# Substitutions in a minibinder against a hydrogenase maturation protease

The target was a hydrogenase maturation protease from Myxococcota.

Target sequence: MGGVTAAARVRVIALGSPMARDDGAALRAGERLLEEGVDAEVVLAGRPGPGLLELLEPEVPTVLLDVVRGPAPGSVVELGLDEVVGASLAGGALSSHGLGVAEAFRLAEALGRTLPPGRFLGLAGAEFGPGEAPEPAVAAGIEELVAAAREAIEALR

Starting binder: QPLTDEEVERIAQEYLAQLRARFKDSKIVQLQEPELFEFIKHAVKHAGDRLPPAIAAVFQRAEELAQ

Computed backbone of the complex, before any changes:
């Protein structure tokens, strides 16, 4: 992409682990956006660790979809990408299992890399053991995550 | 000059050895070693002149996990 015509203006990066129950829910939202034909480049990235930084380009507005730990399973949290590290350090709802987006962004800062403008959309999960199906509240939250992503895509256009 | 994948691995293993020695008493850091290693490798591969602060950021994260 990057030609003179109709290059995708917004990138959506869906994160998660498809066989870890609720941790697959943001990937499902990404799949739904693809199925619905949204006007964005949708990448189903799994859990890339620091490789996330290779998917981020300063000139490409970006929406990240992820599953976070929190007390209200199925709810959606929205942050600017520039707010992710601060929210993580405050011990808020942005906590993920393992080293996640906040750690990648802290590395990006140390590397001197500029993050794109955009949004982080976190779906609160509760169950991360083996399995394909998310908890019912989290599965219902996929609709809210898809809707929030569509709104973010339009806002970043 | 870009490092080959073999050079990245070799240098990253040296930093991983330092991390292991520094955090030998932390089970939480030990459990996260595979992911921390991926961060070290990314730093080695991409940092160029910024390698010292990039490695320091990874070790700082390990320090936070150890608390």

All structures and effects described here came from computational prediction, and none was confirmed by experiment.

## R50S

Arg50, in a loop of the binder, hydrogen-bonded to the backbone of target Ala110 and Leu111 and lay against Leu111 and Gly112. The predicted outcome for R50S was a large loss of affinity. The variant could not be placed reliably on the target. Serine was probably too short to reach the end of that target helix, where exposed carbonyls suit arginine.

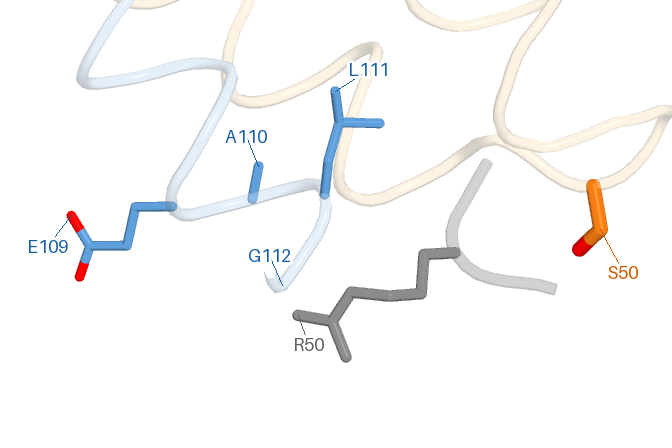
R50S overlaid on the earlier pose near target Ala110, Leu111 and Gly112, with the old side chain gray, the new one orange and target residues blue. Here and below, any dashes link polar atoms that lie close in one sampled model; the text counts only contacts that most of the models share.

## Q32F

Gln32, in the binder's second helix, only grazed target Gly98 and Leu99. The call for Q32F was that predicted binding went sharply down. Phenylalanine did settle against both loop residues, so the contacts alone did not explain the loss.

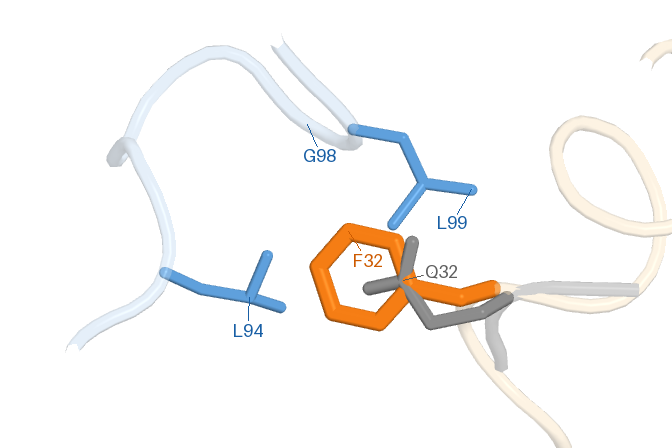
Q32F with target Leu94, Gly98 and Leu99.

## H42T

His42, further along the same helix, rested on target Pro50, Leu53, Glu54 and Leu107. With H42T, the modelled interaction suffered badly. Threonine kept Pro50 and Leu107 but let go of Leu53 and Glu54. Binder Lys45 gained a salt bridge to Glu54 and binder His46 met Leu111, but neither apparently made up for removing a ring from this largely hydrophobic patch.

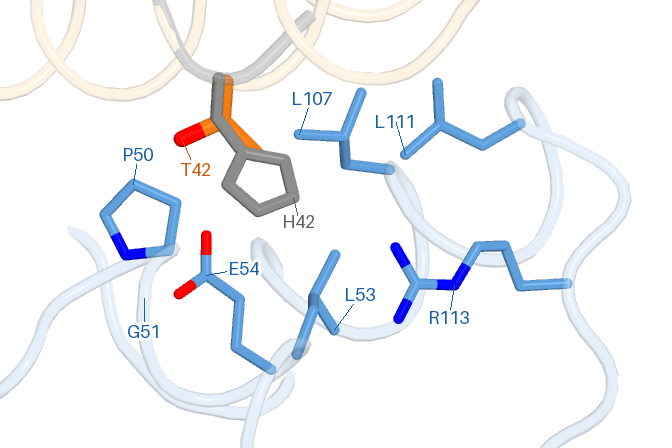
H42T with target Pro50, Leu53, Glu54 and Leu107.

## A47F

Ala47, also in the second helix, made only glancing contact with target Leu111. The predicted verdict on A47F was much weaker binding. No dependable binding mode emerged, perhaps because there was no room for a ring where a methyl group had been.

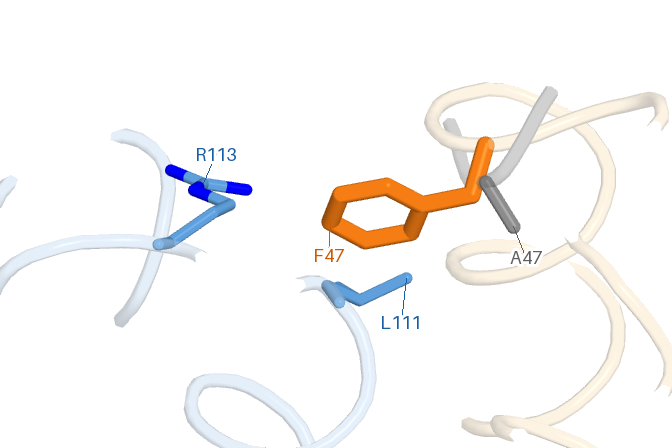
A47F overlaid on the earlier pose, with target Leu111 and Arg113.

## F39Y

Phe39, midway along the second helix, nestled among target Pro50, Leu99, Glu103, Ala104 and Leu107. Relative to the incumbent, F39Y was predicted to be a poorer binder. Tyrosine kept those neighbours, reached Gly49 and hydrogen-bonded to the Ala104 backbone. Burying a hydroxyl in this snug, mostly nonpolar site may have cost more than the bond returned.

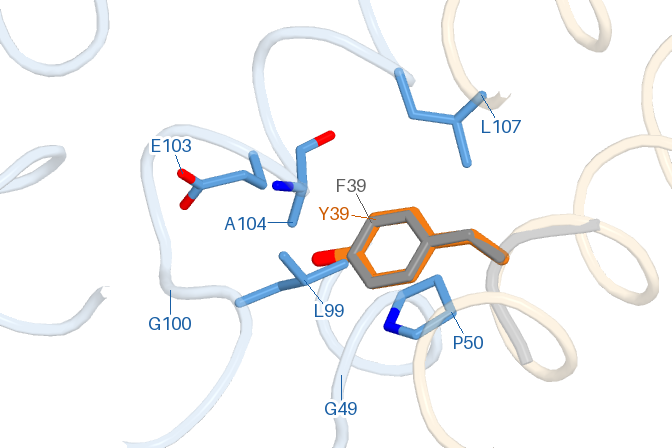
F39Y with target Gly49, Pro50, Leu99, Ala104 and Leu107.

## F39W

The next design put tryptophan in place of the same ring, between target Pro50, Leu99 and Leu107. For F39W, the prediction was a steep fall in affinity. The model found no convincing arrangement of the complex, which suggested that indole was too large for a site shaped to a phenyl ring.

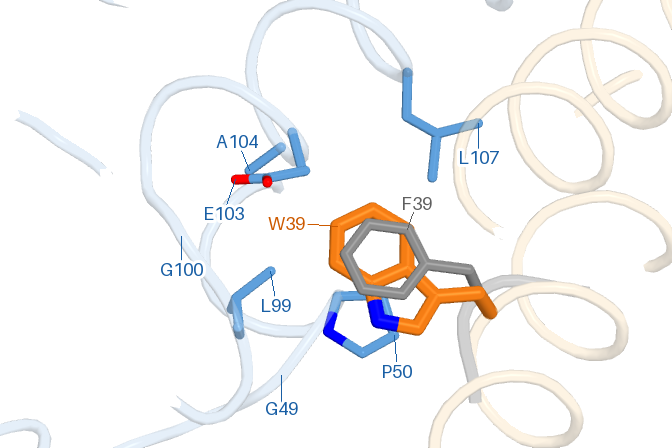
F39W with target Pro50, Leu99, Ala104 and Leu107.

## R50I

Isoleucine replaced the binder arginine that bonded to the backbone of target Ala110 and Leu111. Computed binding for R50I was far down, and the binder's position became uncertain. Isoleucine offers hydrophobic surface but, like serine, lacks the long reach and the guanidinium group, which were probably what mattered.

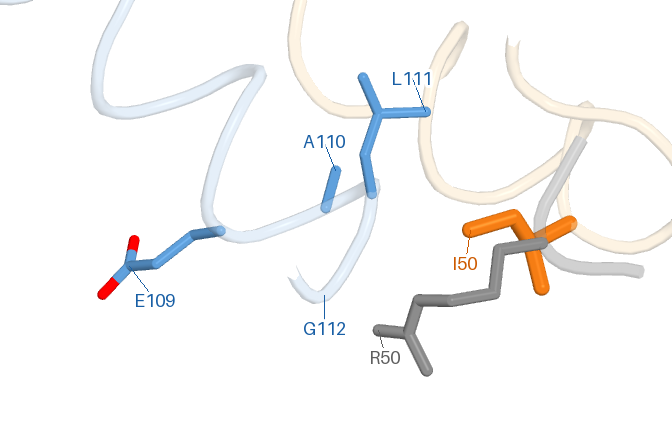
R50I with target Glu109, Ala110, Leu111 and Gly112.

## A54Y

Binder Ala54, in the third helix, brushed target Leu107, Ala110 and Leu111. The predicted interaction suffered severely with A54Y. The complex had no trustworthy geometry. Light contact need not mean spare room, and tyrosine may have pushed the facing helices apart.

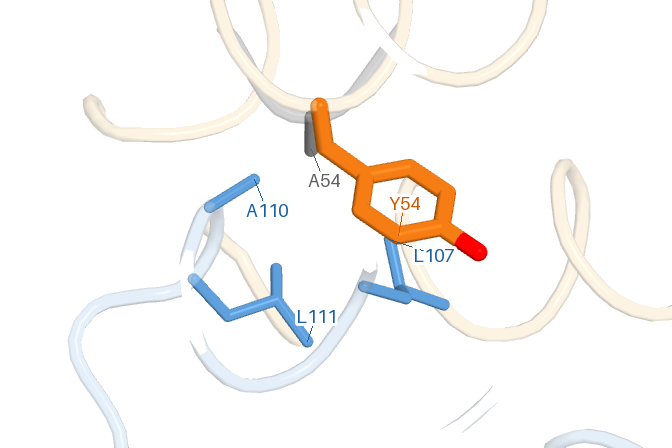
A54Y overlaid on the earlier pose, with target Leu107, Ala110 and Leu111.

## A54L

The same binder alanine, opposite target Leu107, Ala110 and Leu111, was changed to leucine. Binding was predicted to worsen greatly with A54L, and again the variant could not be docked with confidence. Leucine matched the nonpolar character of these neighbours, so size was the likelier problem.

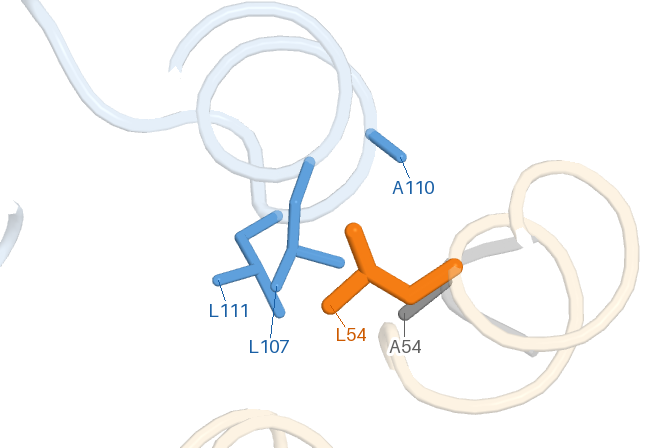
A54L overlaid on the earlier pose, with target Leu107, Ala110 and Leu111.

## E35L

Glu35, in the binder's second helix, lay along target Gly98 and Leu99 and hydrogen-bonded to the Leu99 backbone. Against the incumbent, E35L was expected to bind far more poorly. Leucine retained only the nonbonded contact with Leu99. A hydrophobic side chain may have been a poor substitute for a carboxylate beside the loop's polar backbone.

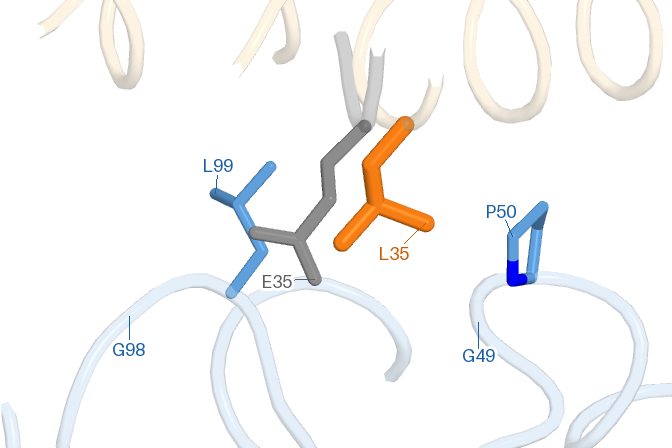
E35L with target Gly49, Pro50, Gly98 and Leu99.

## A54V

Valine was tried at binder Ala54, whose methyl group just reached target Leu107, Ala110 and Leu111. The predicted result for A54V was a loss of affinity. Valine pressed against Ala110 and Leu111, while binder Arg50 no longer lay against Leu111 and Gly112. Even this modest increase seemed to crowd the site, in keeping with the heavier penalties for leucine and tyrosine.

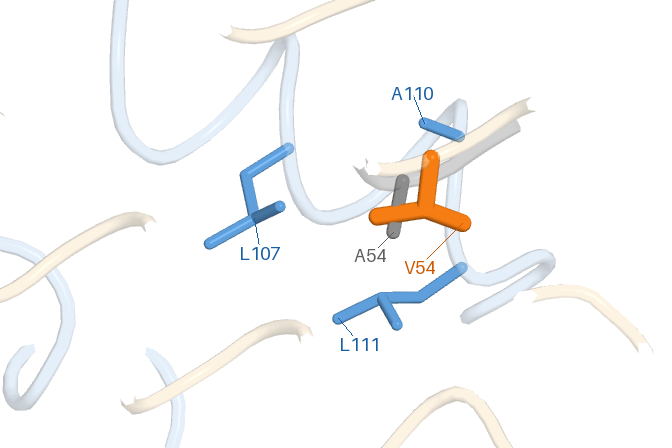
A54V with target Leu107, Ala110 and Leu111.

## H46Y

His46, late in the binder's second helix, formed a hydrogen bond with target Glu54. The call for H46Y was that predicted binding stayed essentially flat. Tyrosine preserved the bond and also leaned against Glu54, so either polar ring seemed able to serve. The starting design remained the incumbent.

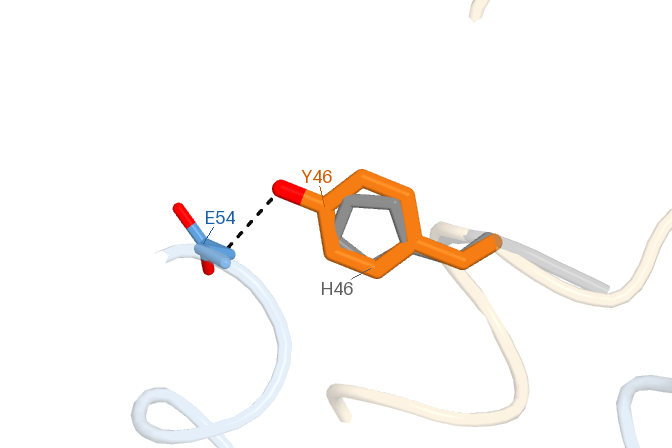
H46Y with target Glu54.

## E35F

Phenylalanine replaced binder Glu35, the residue lying against target Gly98 and Leu99. With E35F, the computed interaction suffered heavily. The ring contacted target Glu103 instead of the loop, and binder Leu36 lost its hold on Leu99. As with leucine, a nonpolar group appeared unsuitable here, and this bulkier one also seemed to disturb its neighbour.

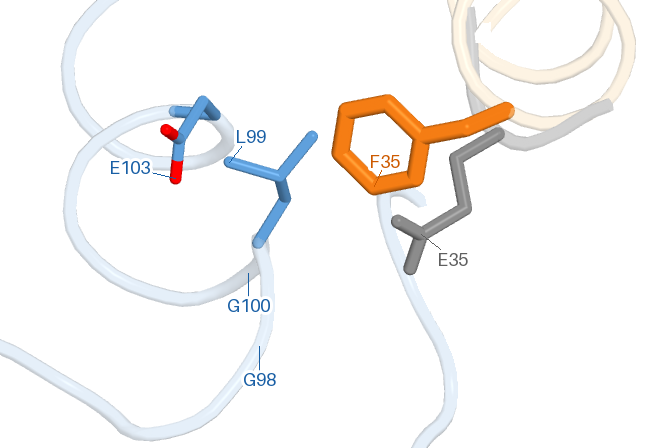
E35F with target Gly98, Leu99, Gly100 and Glu103.

## A43S

Ala43, in the binder's second helix, lightly touched target Leu107. The modelled verdict on A43S was much worse binding, with no well-defined placement on the target. That slight contact hardly explained so large an effect, though a hydroxyl could be costly in nonpolar surroundings, and serine favors helices less than alanine does.

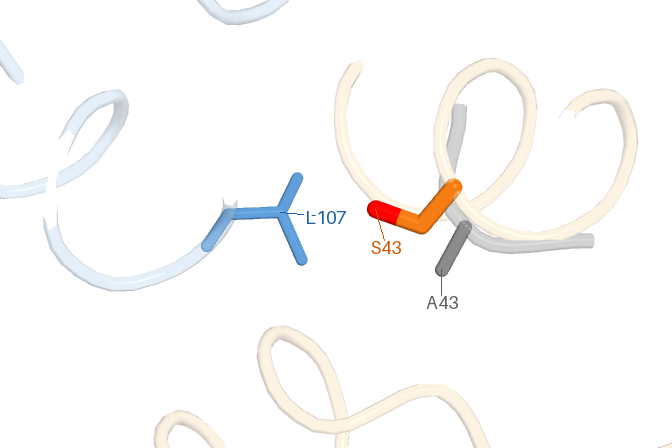
A43S overlaid on the earlier pose, with target Leu107.

## Q32W

Tryptophan went in at binder Gln32, which sat at the fringe of target Gly98 and Leu99. Q32W was predicted to be a far poorer binder than the incumbent. The indole lay on Gly98 alone. Together with phenylalanine, it suggested that this loop offered no useful seat for a large hydrophobic group.

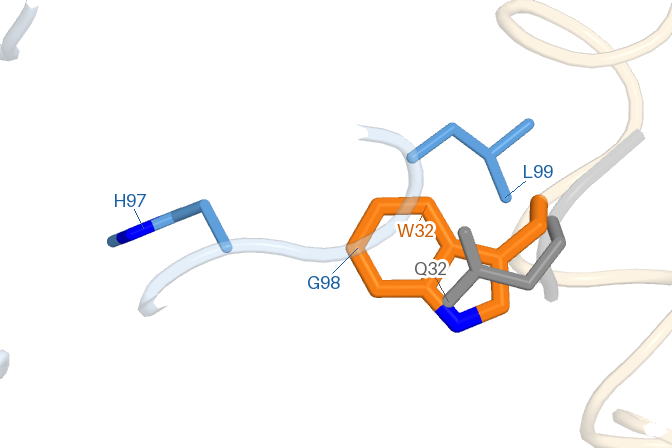
Q32W with target His97, Gly98 and Leu99.

## E35D

Aspartate shortened binder Glu35, which touched target Gly98 and Leu99 and bonded to the latter's backbone. The predicted outcome for E35D was a gain of affinity, and this design became the incumbent. Aspartate kept contact with Leu99 but had neither the Gly98 contact nor the hydrogen bond, so the contacts did not account for the gain. Losing that bond was therefore unlikely to be the whole story for leucine and phenylalanine. The position seemed to prefer an acid, and a compact one.

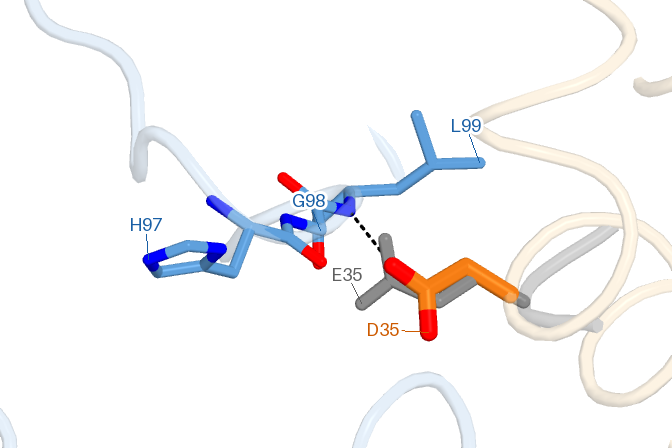
E35D with target His97, Gly98 and Leu99.

## F39L

On the E35D background, leucine replaced binder Phe39 amid target Pro50, Leu99, Glu103, Ala104 and Leu107. Predicted binding for F39L dropped sharply, and no reliable complex was obtained. Leucine probably underfilled the site. With tyrosine and tryptophan also disfavored, the requirement looked like a close fit to phenylalanine's shape.

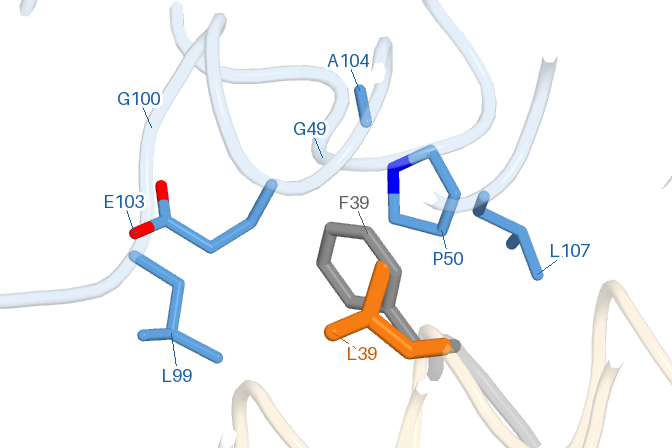
F39L with target Pro50, Leu99, Ala104 and Leu107.

## Q32M

Again with E35D in place, methionine replaced binder Gln32 at the edge of target Gly98 and Leu99. The predicted interaction suffered with Q32M. Methionine lay against both residues, yet the added contact brought no benefit. Its flexibility may have made it less disruptive than the aromatics, but all the nonpolar replacements fell short of glutamine.

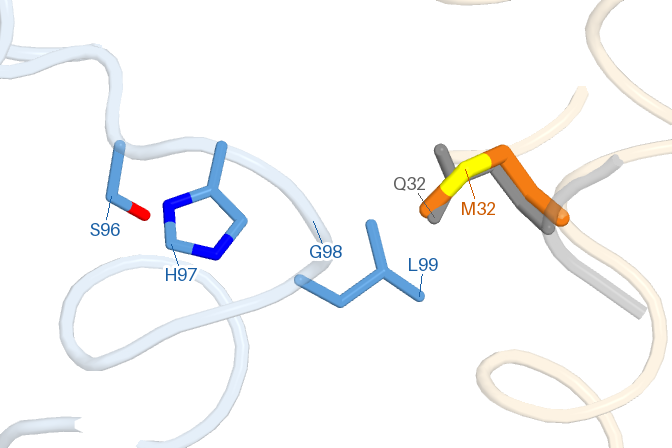
Q32M with target His97, Gly98 and Leu99.

## H42F

In the E35D incumbent, phenylalanine replaced binder His42, which sat on target Pro50, Leu53, Glu54 and Leu107. The predicted verdict on H42F was improved binding, and the substitution was kept. Phenylalanine held all those contacts and extended to Gly51, Leu111 and Arg113. A larger, less polar ring probably covered the leucine-rich surface better, just as the smaller threonine had left part of it uncovered.

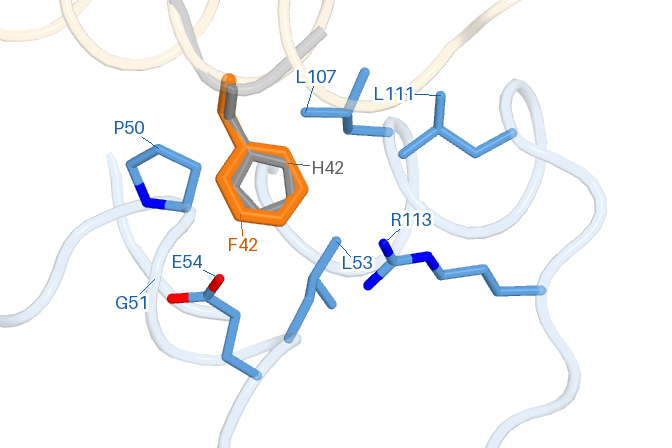
H42F with target Pro50, Gly51, Leu53, Glu54, Leu107, Leu111 and Arg113.

## The resulting binder

The best design was E35D/H42F. It was predicted to bind far better than the starting design, and its interface was modelled with confidence. The hydrogen bond from binder His46 to target Glu54 was no longer present.

Final binder: QPLTDEEVERIAQEYLAQLRARFKDSKIVQLQEPDLFEFIKFAVKHAGDRLPPAIAAVFQRAEELAQ

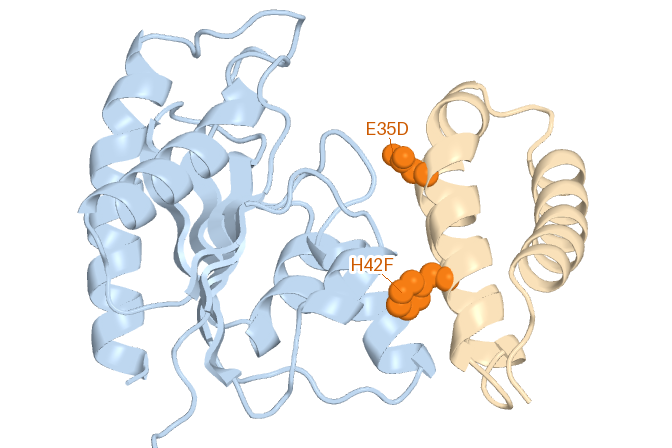
The complex, with the target pale blue, the binder pale orange and the substituted side chains Asp35 and Phe42 as orange spheres.

## What the target wants from a binder

The predictions favored phenylalanine at binder positions 39 and 42, covering the hydrophobic surface around target Pro50, Leu53, Leu99 and Leu107. Position 39 was exacting, with smaller, larger and hydroxyl-bearing replacements all disfavored, while position 42 gained from a larger, less polar ring. Arginine was preferred at binder position 50, where it bonded to the backbone of target Ala110 and Leu111. Beside target Leu99, position 35 did best with a short acid, and position 46 accepted histidine or tyrosine.

The rest of the modelled interface came from binder Leu36 against target Leu99, binder Glu38 against target Pro50, and salt bridges from binder Arg61 to target Glu103 and binder Glu64 to target Arg106. Arg61 also lay near the like-charged Arg106. None of these binder residues was varied, so their importance remained untested.

The predictions argued against hydrophobic replacements at binder positions 32 and 35, added bulk at Ala47 or Ala54, and serine at Ala43. Enlarging side chains that only grazed the target was consistently disfavored, and extra contact paid off only at position 42, where a ring already lay on hydrophobic surface.